The target is a lipid/polyisoprenoid-binding YceI-like domain-containing protein from Acinetobacter.

Target sequence: MKFTNECVITGVKAFNSTIDGTNHNFTKISVMTDFAEGVGFGAETVQYKWGSSDNCKKLQDLDFPIKAKIEFEVVTTGSRLTQVVHNVTPLAPAPASK

Starting antibody Fv, with VH and VL each numbered sequentially: VH: QITLKESGPTLVKPTQTLTLTCTFSGFSDDTYSRAISWIRQPPGKALEWLASIDSAEFQIYNPSLKSRLTVTKDTSKNQVVLTMTNMDPVDTATYYCARARHGILDYWGQGTLVTVSS VL: DIQMTQSPSSLSTSVGDRVTITCRASQDIDVDLAWYQQKPGKAPKLLIYDTPHLHSGVASRFSGSGSGTDFTFTISSLQPEDVATYFCQQSYYSPVTFGQGTKLEIK

Co-folded model of the target and the binder:
């Protein structure tokens, strides 16, 4: 199931390296949420993987924090549900607090 | 050459407010993920992150200490100021400022020991 | 808060020996682990970030591996200048948290 939220992104980071024979290639975004939309209540920061390390280039020159539309998909991995980021569309600079 | 230096009092009485200044130089504003962080280390104990402030003056605090902390930035002086209220002897520690990138502390000041005692 | 547990808390070994220090996170932190060196009376120095990546100017005898909750820091051949306390640090969750340290000495 896919859904879209407006979120505050506080940072973006790329990783492309091999650890113990396994290649890891991804972009991570740090997302601030207001309350229980992912993990709990109150303001929290959650990291999400968003495609390969090439995606970092799409955001790396922006002045964080930013507001963005984030498209999520809920996927099943083993016995648990996880949220995967498919798309990030910047909107406007976010204020320092929510 | 990247440098950071902490300044402020080395002795504070219980209940007083501690004010520390970090003066930094040698890095450019063109790096969008750069922040200045404050970290403390009680004698013989683990490091504890206190607060960070980035180039856009976005502030992040350790939730366990948030009610006691304020971090501000004066970009004209290349200074970051930490204020910590209601000091207690358990707050005795070496206080560091450091440059942070993605939560990783790549350059540190020399630290300043702050003793909280009557 | 994510608890970081290092093992051993101290060790004493000889110049030229291989040194291994482990770090365990209380929750999965992916690859977001750094290692710091702290010599007596000095500030910590970043050695390794994001698990295997050496920070600029760090000797190649230092290395890091692992992912998830279990991480390993290795000195391939101990040198006299490596006497220090070593800390791991996770940067996956806020607040960032540190291990309690491993004191390394030479016999």
């Amino acid at each position: 199931m896919k859904f879209t939220n407006e979120c505050v992104i506080t940072g973006v980071k790329a990783f492309n390296s091999t650890i113990d024979g396994t290649n890891h290639n991804f972009t991570k975004i740090s997302v601030m949420t207001d309350f229980a939309e992912g993990v709990g209540f109150g303001a929290e920061t959650v990291q999400y993987k968003w495609g390969s390390s090439d995606n970092c280039k799409k955001l790396q020159d922006l002045d964080f924090p930013i507001k963005a539309k984030i498209e999520f998909e809920v996927v099943t991995t083993g016995s648990r549900l996880t949220q995967v980021v498919h798309n990030v569309t910047p909107l406007a600079p976010a204020p320092a607090s929510k | 050459q990247i440098t950071l230096k902490e300044s402020g009092p080395t002795l504070v009485k219980p209940t007083q407010t501690l004010t520390l200044t970090c003066t930094f130089s040698g890095f450019s504003d063109d790096t969008y993920s750069r922040a200045i962080s404050w970290i403390r280390q009680p004698p013989g104990k683990a490091l504890e992150w206190l607060a960070s402030i980035d180039s856009a003056e976005f502030q992040i605090y350790n939730p366990s200490l948030k009610s006691r902390l304020t971090v501000t930035k004066d970009t004209s002086k290349n200074q970051v100021v930490l204020t910590m209220t209601n000091m207690d002897p358990v707050d005795t520690a070496t206080y560091y400022c450091a440059r942070a990138r993605h939560g990783i502390l790549d350059y540190w000041g020399q630290g300043t020991l702050v003793t909280v005692s009557s | 808060d994510i608890q970081m547990t290092q093992s051993p808390s101290s060790l004493s070994t000889s110049v030229g020996d291989r040194v291994t220090i482990t770090c365990r996170a209380s929750q999965d932190i992916d690859v977001d682990l750094a290692w710091y060196q702290q010599k007596p009376g000095k500030a910590p120095k970043l050695l390794i970030y994001d698990t295997p990546h050496l920070h600029s100017g760090v000797a190649s005898r230092f290395s890091g591996s692992g992912s998830g909750t279990d991480f390993t820091f290795t000195i391939s051949s101990l040198q006299p200048e490596d006497v220090a306390t070593y800390f791991c640090q996770q940067s996956y969750y806020s607040p960032v948290t540190f291990g309690q340290g491993t004191k390394l000495e030479i016999k």

All structures and binding changes here come from a structure prediction model and its scoring of the interface, not from lab measurements.

## Variant 1: VH H102N

VH His102, in CDR-H3, rests against the target's Lys13. Replacing it with asparagine gives a predicted loss, so the starting design remains the running best.

The model can no longer place the antibody with confidence, which leaves no new contacts to inspect. Asparagine can still form hydrogen bonds, so the missing feature may be the reach or flat surface of the histidine ring.

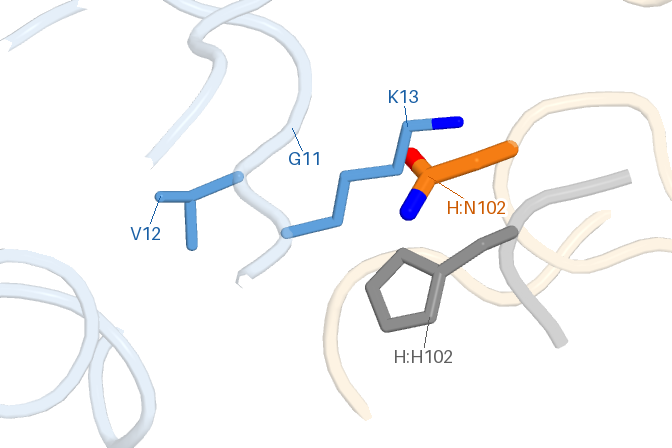
VH H102N, with the old side chain in gray, the new one in orange, and target residues Gly11, Val12 and Lys13 in blue. Throughout, dashed lines are the polar contacts of just the one model drawn; a bond that most other predictions lack is treated as absent in the text.

## Variant 2: VH Y32G

In CDR-H1, VH Tyr32 lies against the target's Gln60 and Phe64, and glycine removes its side chain entirely. The mutation is predicted to be harmless, but it brings no gain and is not kept.

Gly32 makes no lasting contact, while VH His102 picks up a hydrogen bond to the backbone of the target's Val12. Either the tyrosine contributes little or the new bond offsets its removal.

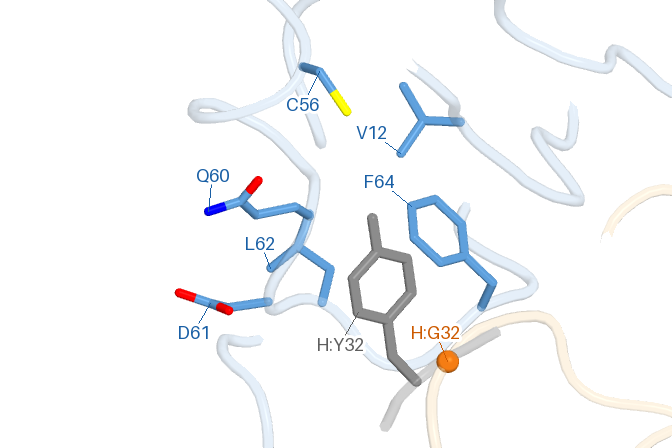
VH Y32G, shown with target residues including Val12, Gln60 and Phe64.

## Variant 3: VL S91Q

VL Ser91, in CDR-L3, uses its backbone to hydrogen-bond with the target's Gln47. With glutamine here, the predicted effect is negative, and serine stays.

No reliable pose emerges. Glutamine offers the same backbone groups, so a plausible explanation is that its longer side chain crowds the loop out of position.

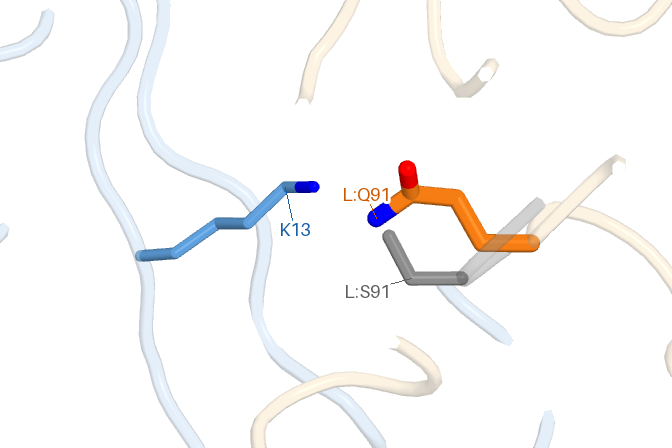
VL S91Q, shown with the target's Lys13.

## Variant 4: VH F58Y

This mutation adds a hydroxyl to VH Phe58, a CDR-H2 residue touching the target's Thr10 and Met32. By the score, the variant is level with the running best and is set aside.

Tyr58 contacts the target's Met32 and Pro65, and VL Val31 gains contact with the target's His24. The site appears to accept a more polar ring without rewarding it.

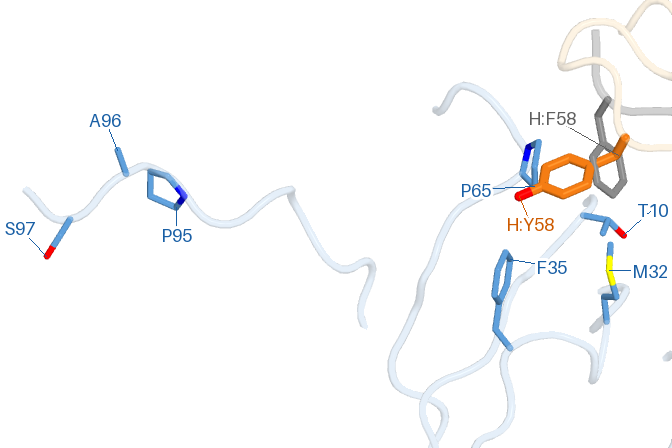
VH F58Y, with target residues including Thr10, Met32 and Pro65.

## Variant 5: VL P52T

VL Pro52, in CDR-L2, sits against the target's Ile19. A switch to threonine is predicted to be harmful and is dropped.

The modelled complex becomes uncertain. Proline both restricts the backbone and offers a nonpolar surface to the isoleucine, and threonine may give up either advantage.

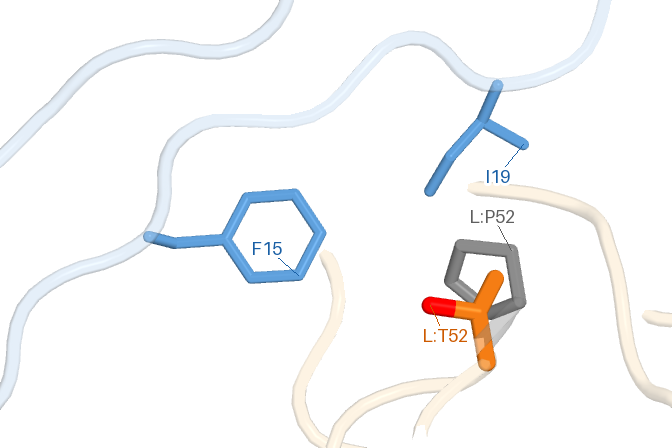
VL P52T beside the target's Phe15 and Ile19.

## Variant 6: VH Y32Q

Glutamine now replaces VH Tyr32, swapping the ring that meets the target's Gln60 and Phe64 for a flexible amide. The predicted effect is neutral, and tyrosine is retained.

Gln32 only grazes the target's Asp63. Together with the glycine result, this suggests that the tyrosine's contacts are dispensable: a residue can touch the target without adding much to predicted binding.

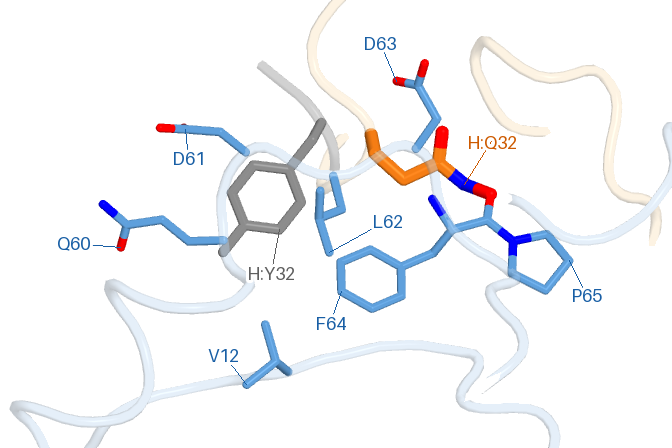
VH Y32Q, with target residues including Gln60, Asp63 and Phe64.

## Variant 7: VH F58M

VH Phe58, next to the target's Thr10 and Met32, becomes methionine, which is hydrophobic but flexible. There is no clear predicted gain or loss, so the running best stands.

Met58 keeps the contact with the target's Met32. Since phenylalanine, tyrosine and methionine fare alike, nonpolar bulk probably matters more here than aromaticity.

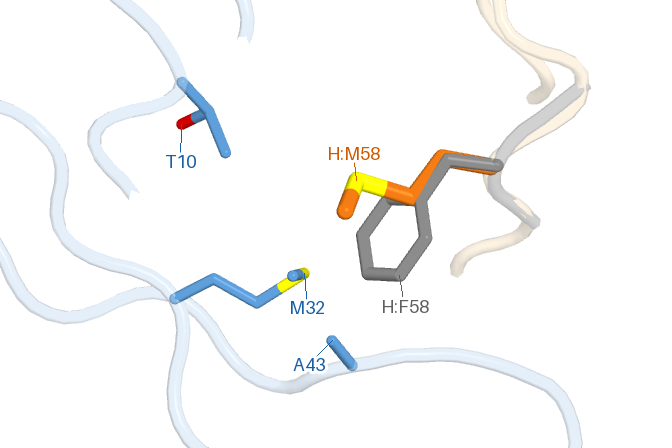
VH F58M near the target's Thr10, Met32 and Ala43, with the old binder laid onto the new pose.

## Variant 8: VL T51V

VL Thr51, in CDR-L2, touches the target's Ile19. Valine has nearly the same shape, with a methyl in place of the hydroxyl. The variant is inferior by the score and is discarded.

The model finds no convincing arrangement for the complex. The original contact does not explain this, since valine should suit an isoleucine neighbor. Perhaps the hydroxyl helps hold the loop in shape.

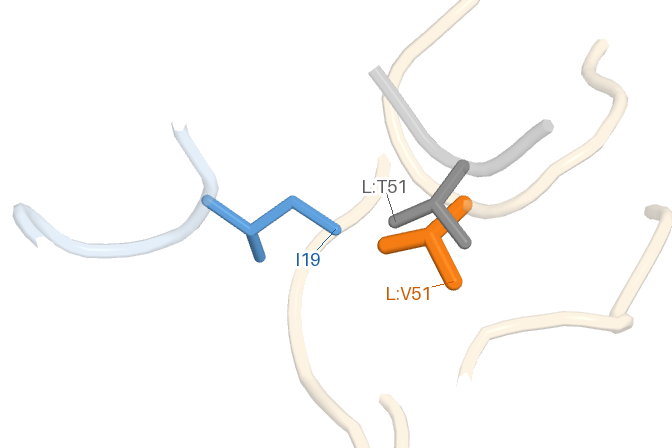
VL T51V beside the target's Ile19.

## Variant 9: VL P52M

Here methionine takes the place of VL Pro52, offering a longer hydrophobic side chain where proline meets the target's Ile19. The result is a predicted loss, and proline stays.

Again the pose is too uncertain to read. With both a polar and a nonpolar replacement faring worse, the important feature is probably proline's compact, rigid ring.

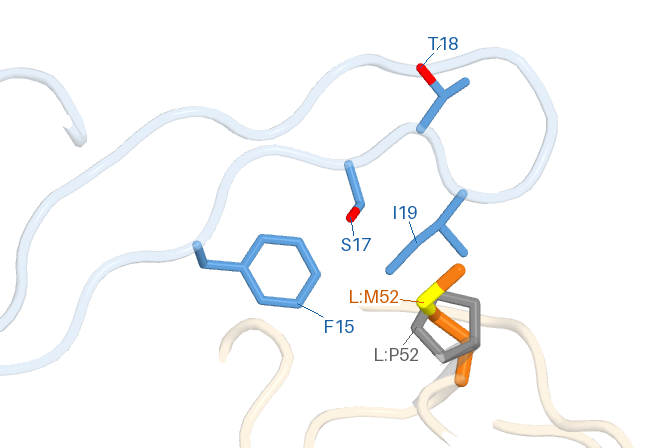
VL P52M, with the target's Phe15, Ser17, Thr18 and Ile19.

## Variant 10: VH D54W

VH Asp54, in CDR-H2, only brushes the target's Pro65. Tryptophan replaces this small, charged side chain with a broad aromatic one. The predicted gain is large, and the variant becomes the running best.

Trp54 settles against the target's Thr10, Met32 and Pro65. VH Phe58 now reaches the target's Val8, while VH His102 touches the target's Gly11 and hydrogen-bonds to the backbone of Val12. VL Tyr92 loses its backbone hydrogen bond to the target's Gln47.

Tryptophan likely covers a mostly nonpolar patch that a carboxylate suits poorly. The Val12 bond also appeared with VH Y32G, without a net gain, which points to the new packing as the main cause.

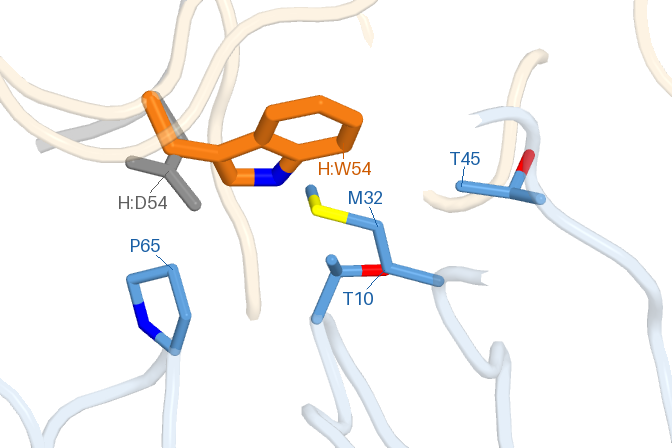
VH D54W near the target's Thr10, Met32, Thr45 and Pro65, with the old binder laid onto the new pose.

## Variant 11: VL D50Q

In the new running best, VL Asp50 of CDR-L2 forms a salt bridge with the target's Lys13 and lies against both that lysine and Phe15. Glutamine removes the charge and lengthens the side chain. The predicted effect is strongly negative, so aspartate remains.

No dependable pose is left. The salt bridge is probably an anchor for this loop, although the added length could also contribute to the loss.

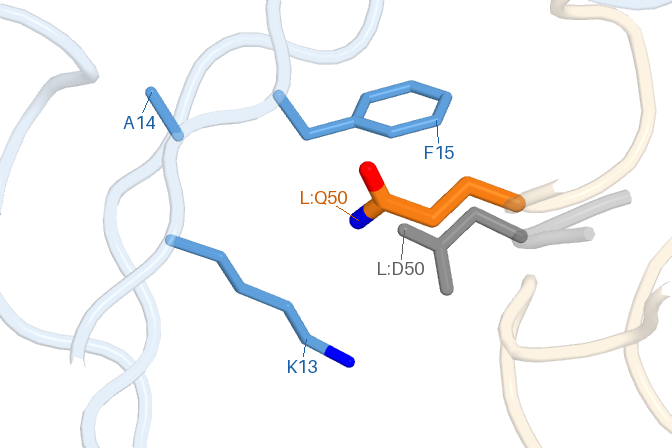
VL D50Q, with the target's Lys13, Ala14 and Phe15.

## Variant 12: VH F58P

With VH Trp54 in place, VH Phe58 contacts the target's Val8, Met32, Pro65 and Ala94. Changing it to proline is predicted to be harmful, and the mutation is not carried forward.

Pro58 still touches Met32 and Pro65, and VH Ala56 gains contact with Pro65, but VH Trp54 loses Met32. Farther away, VL Asp28 loses a salt bridge to the target's Arg80, and VL Gly66 loses a backbone hydrogen bond to the target's Asp20. Proline may be too short to fill the site, and its constrained backbone may shift how the antibody sits.

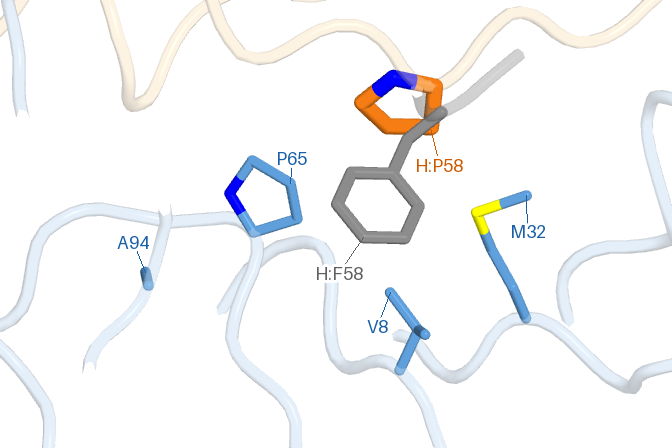
VH F58P, with the target's Val8, Met32, Pro65 and Ala94.

## Variant 13: VH R34F

VH Arg34, in CDR-H1, has no consistent contact with the target. Substituting phenylalanine is predicted to be harmless but no help, leaving the running best unchanged.

Phe34 finds no stable partner either. VH Ser33 gains contact with the target's Phe64, while the salt bridge between VL Asp28 and the target's Arg80 disappears. A hydrophobic ring seems to add little without a target surface to cover.

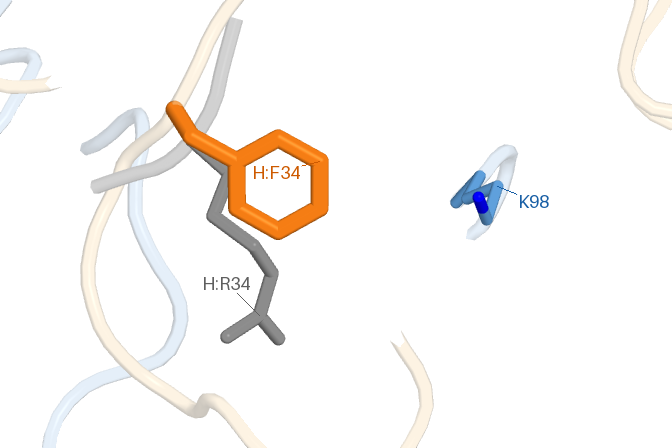
VH R34F, shown with the target's Lys98.

## Variant 14: VH S33G

VH Ser33, also in CDR-H1, hydrogen-bonds to the backbone of the target's Thr10, and glycine removes its side chain. The variant is superior by the score and becomes the running best, carrying VH D54W/S33G.

Gly33 makes only glancing contact with the target's Thr10 and Phe64, but CDR-H3 engages more fully. VH Arg101 hydrogen-bonds to the backbone of the target's Val12, and VH His102 gains contact with the target's Ser30 and a hydrogen bond to Gln47. Meanwhile, VL Asp32 loses its salt bridge to the target's Lys13, and VL Ser91 loses its backbone bond to Gln47.

Glycine's small size or flexibility may let VH seat better, outweighing the bonds given up.

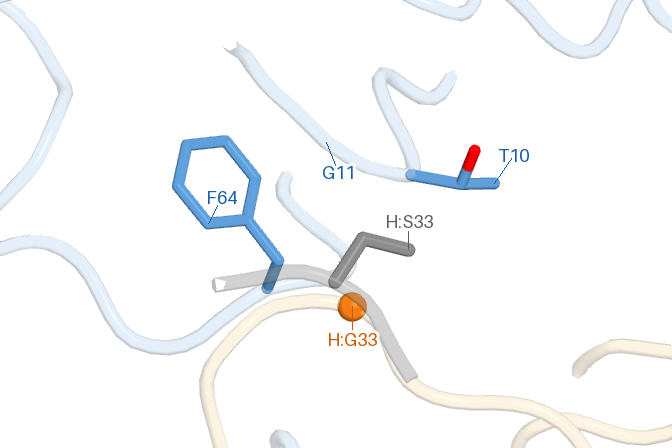
VH S33G, with the target's Thr10, Gly11 and Phe64.

## Variant 15: VL S94T

VL Ser94, in CDR-L3, hydrogen-bonds to the backbone of the target's Thr45 through both its own backbone and its side chain. Threonine keeps the hydroxyl and adds a methyl. The predicted effect is neutral, so serine is kept.

Thr94 makes the same bonds, suggesting that the methyl fits but has nothing to add.

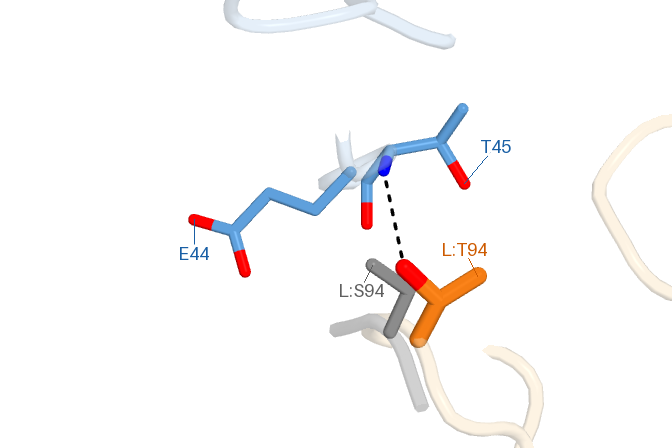
VL S94T beside the target's Glu44 and Thr45.

## The final design

The overall best is VH D54W/S33G, a large predicted gain over the starting design.

Final sequence: VH: QITLKESGPTLVKPTQTLTLTCTFSGFSDDTYGRAISWIRQPPGKALEWLASIWSAEFQIYNPSLKSRLTVTKDTSKNQVVLTMTNMDPVDTATYYCARARHGILDYWGQGTLVTVSS VL: DIQMTQSPSSLSTSVGDRVTITCRASQDIDVDLAWYQQKPGKAPKLLIYDTPHLHSGVASRFSGSGSGTDFTFTISSLQPEDVATYFCQQSYYSPVTFGQGTKLEIK

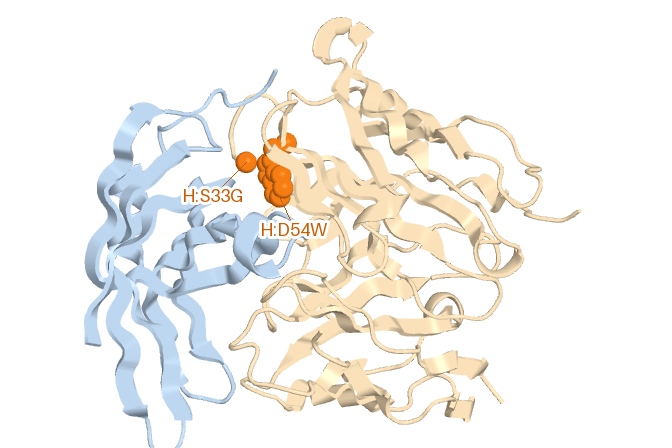
The whole final complex, with the target in pale blue, the binder in pale orange and the VH D54W/S33G changes as orange spheres.

## What this target wants

In CDR-H2, the predictions favor large hydrophobic side chains over the target's Val8, Thr10, Met32 and Pro65. Tryptophan at VH 54 gives the largest gain. VH 58 suits phenylalanine, with tyrosine and methionine tolerated in the starting design. The predictions also favor histidine at VH 102, against the target's strand from Gly11 to Lys13, and glycine at VH 33, which may help CDR-H3 settle there.

In VL, acidic residues face the target's lysines. Asp50 pairing with Lys13 has the strongest support. VL Asp30 and Asp32 also form modelled salt bridges with the target's Lys28, though neither was mutated. VL Thr51 and Pro52 are preferred beside the target's Ile19, and CDR-L3 makes backbone hydrogen bonds along the target's strand at Thr45 and Gln47.

The predictions argue against neutralizing VL Asp50, replacing VL Thr51 or Pro52, enlarging VL Ser91, shrinking VH His102 or putting proline at VH 58. The substitutions tried at VH 32, VH 34 and VL 94 make little difference. Overall, they favor a binder that keeps CDR-L2's charge and shape intact while covering the nonpolar patch around the target's Met32 and Pro65.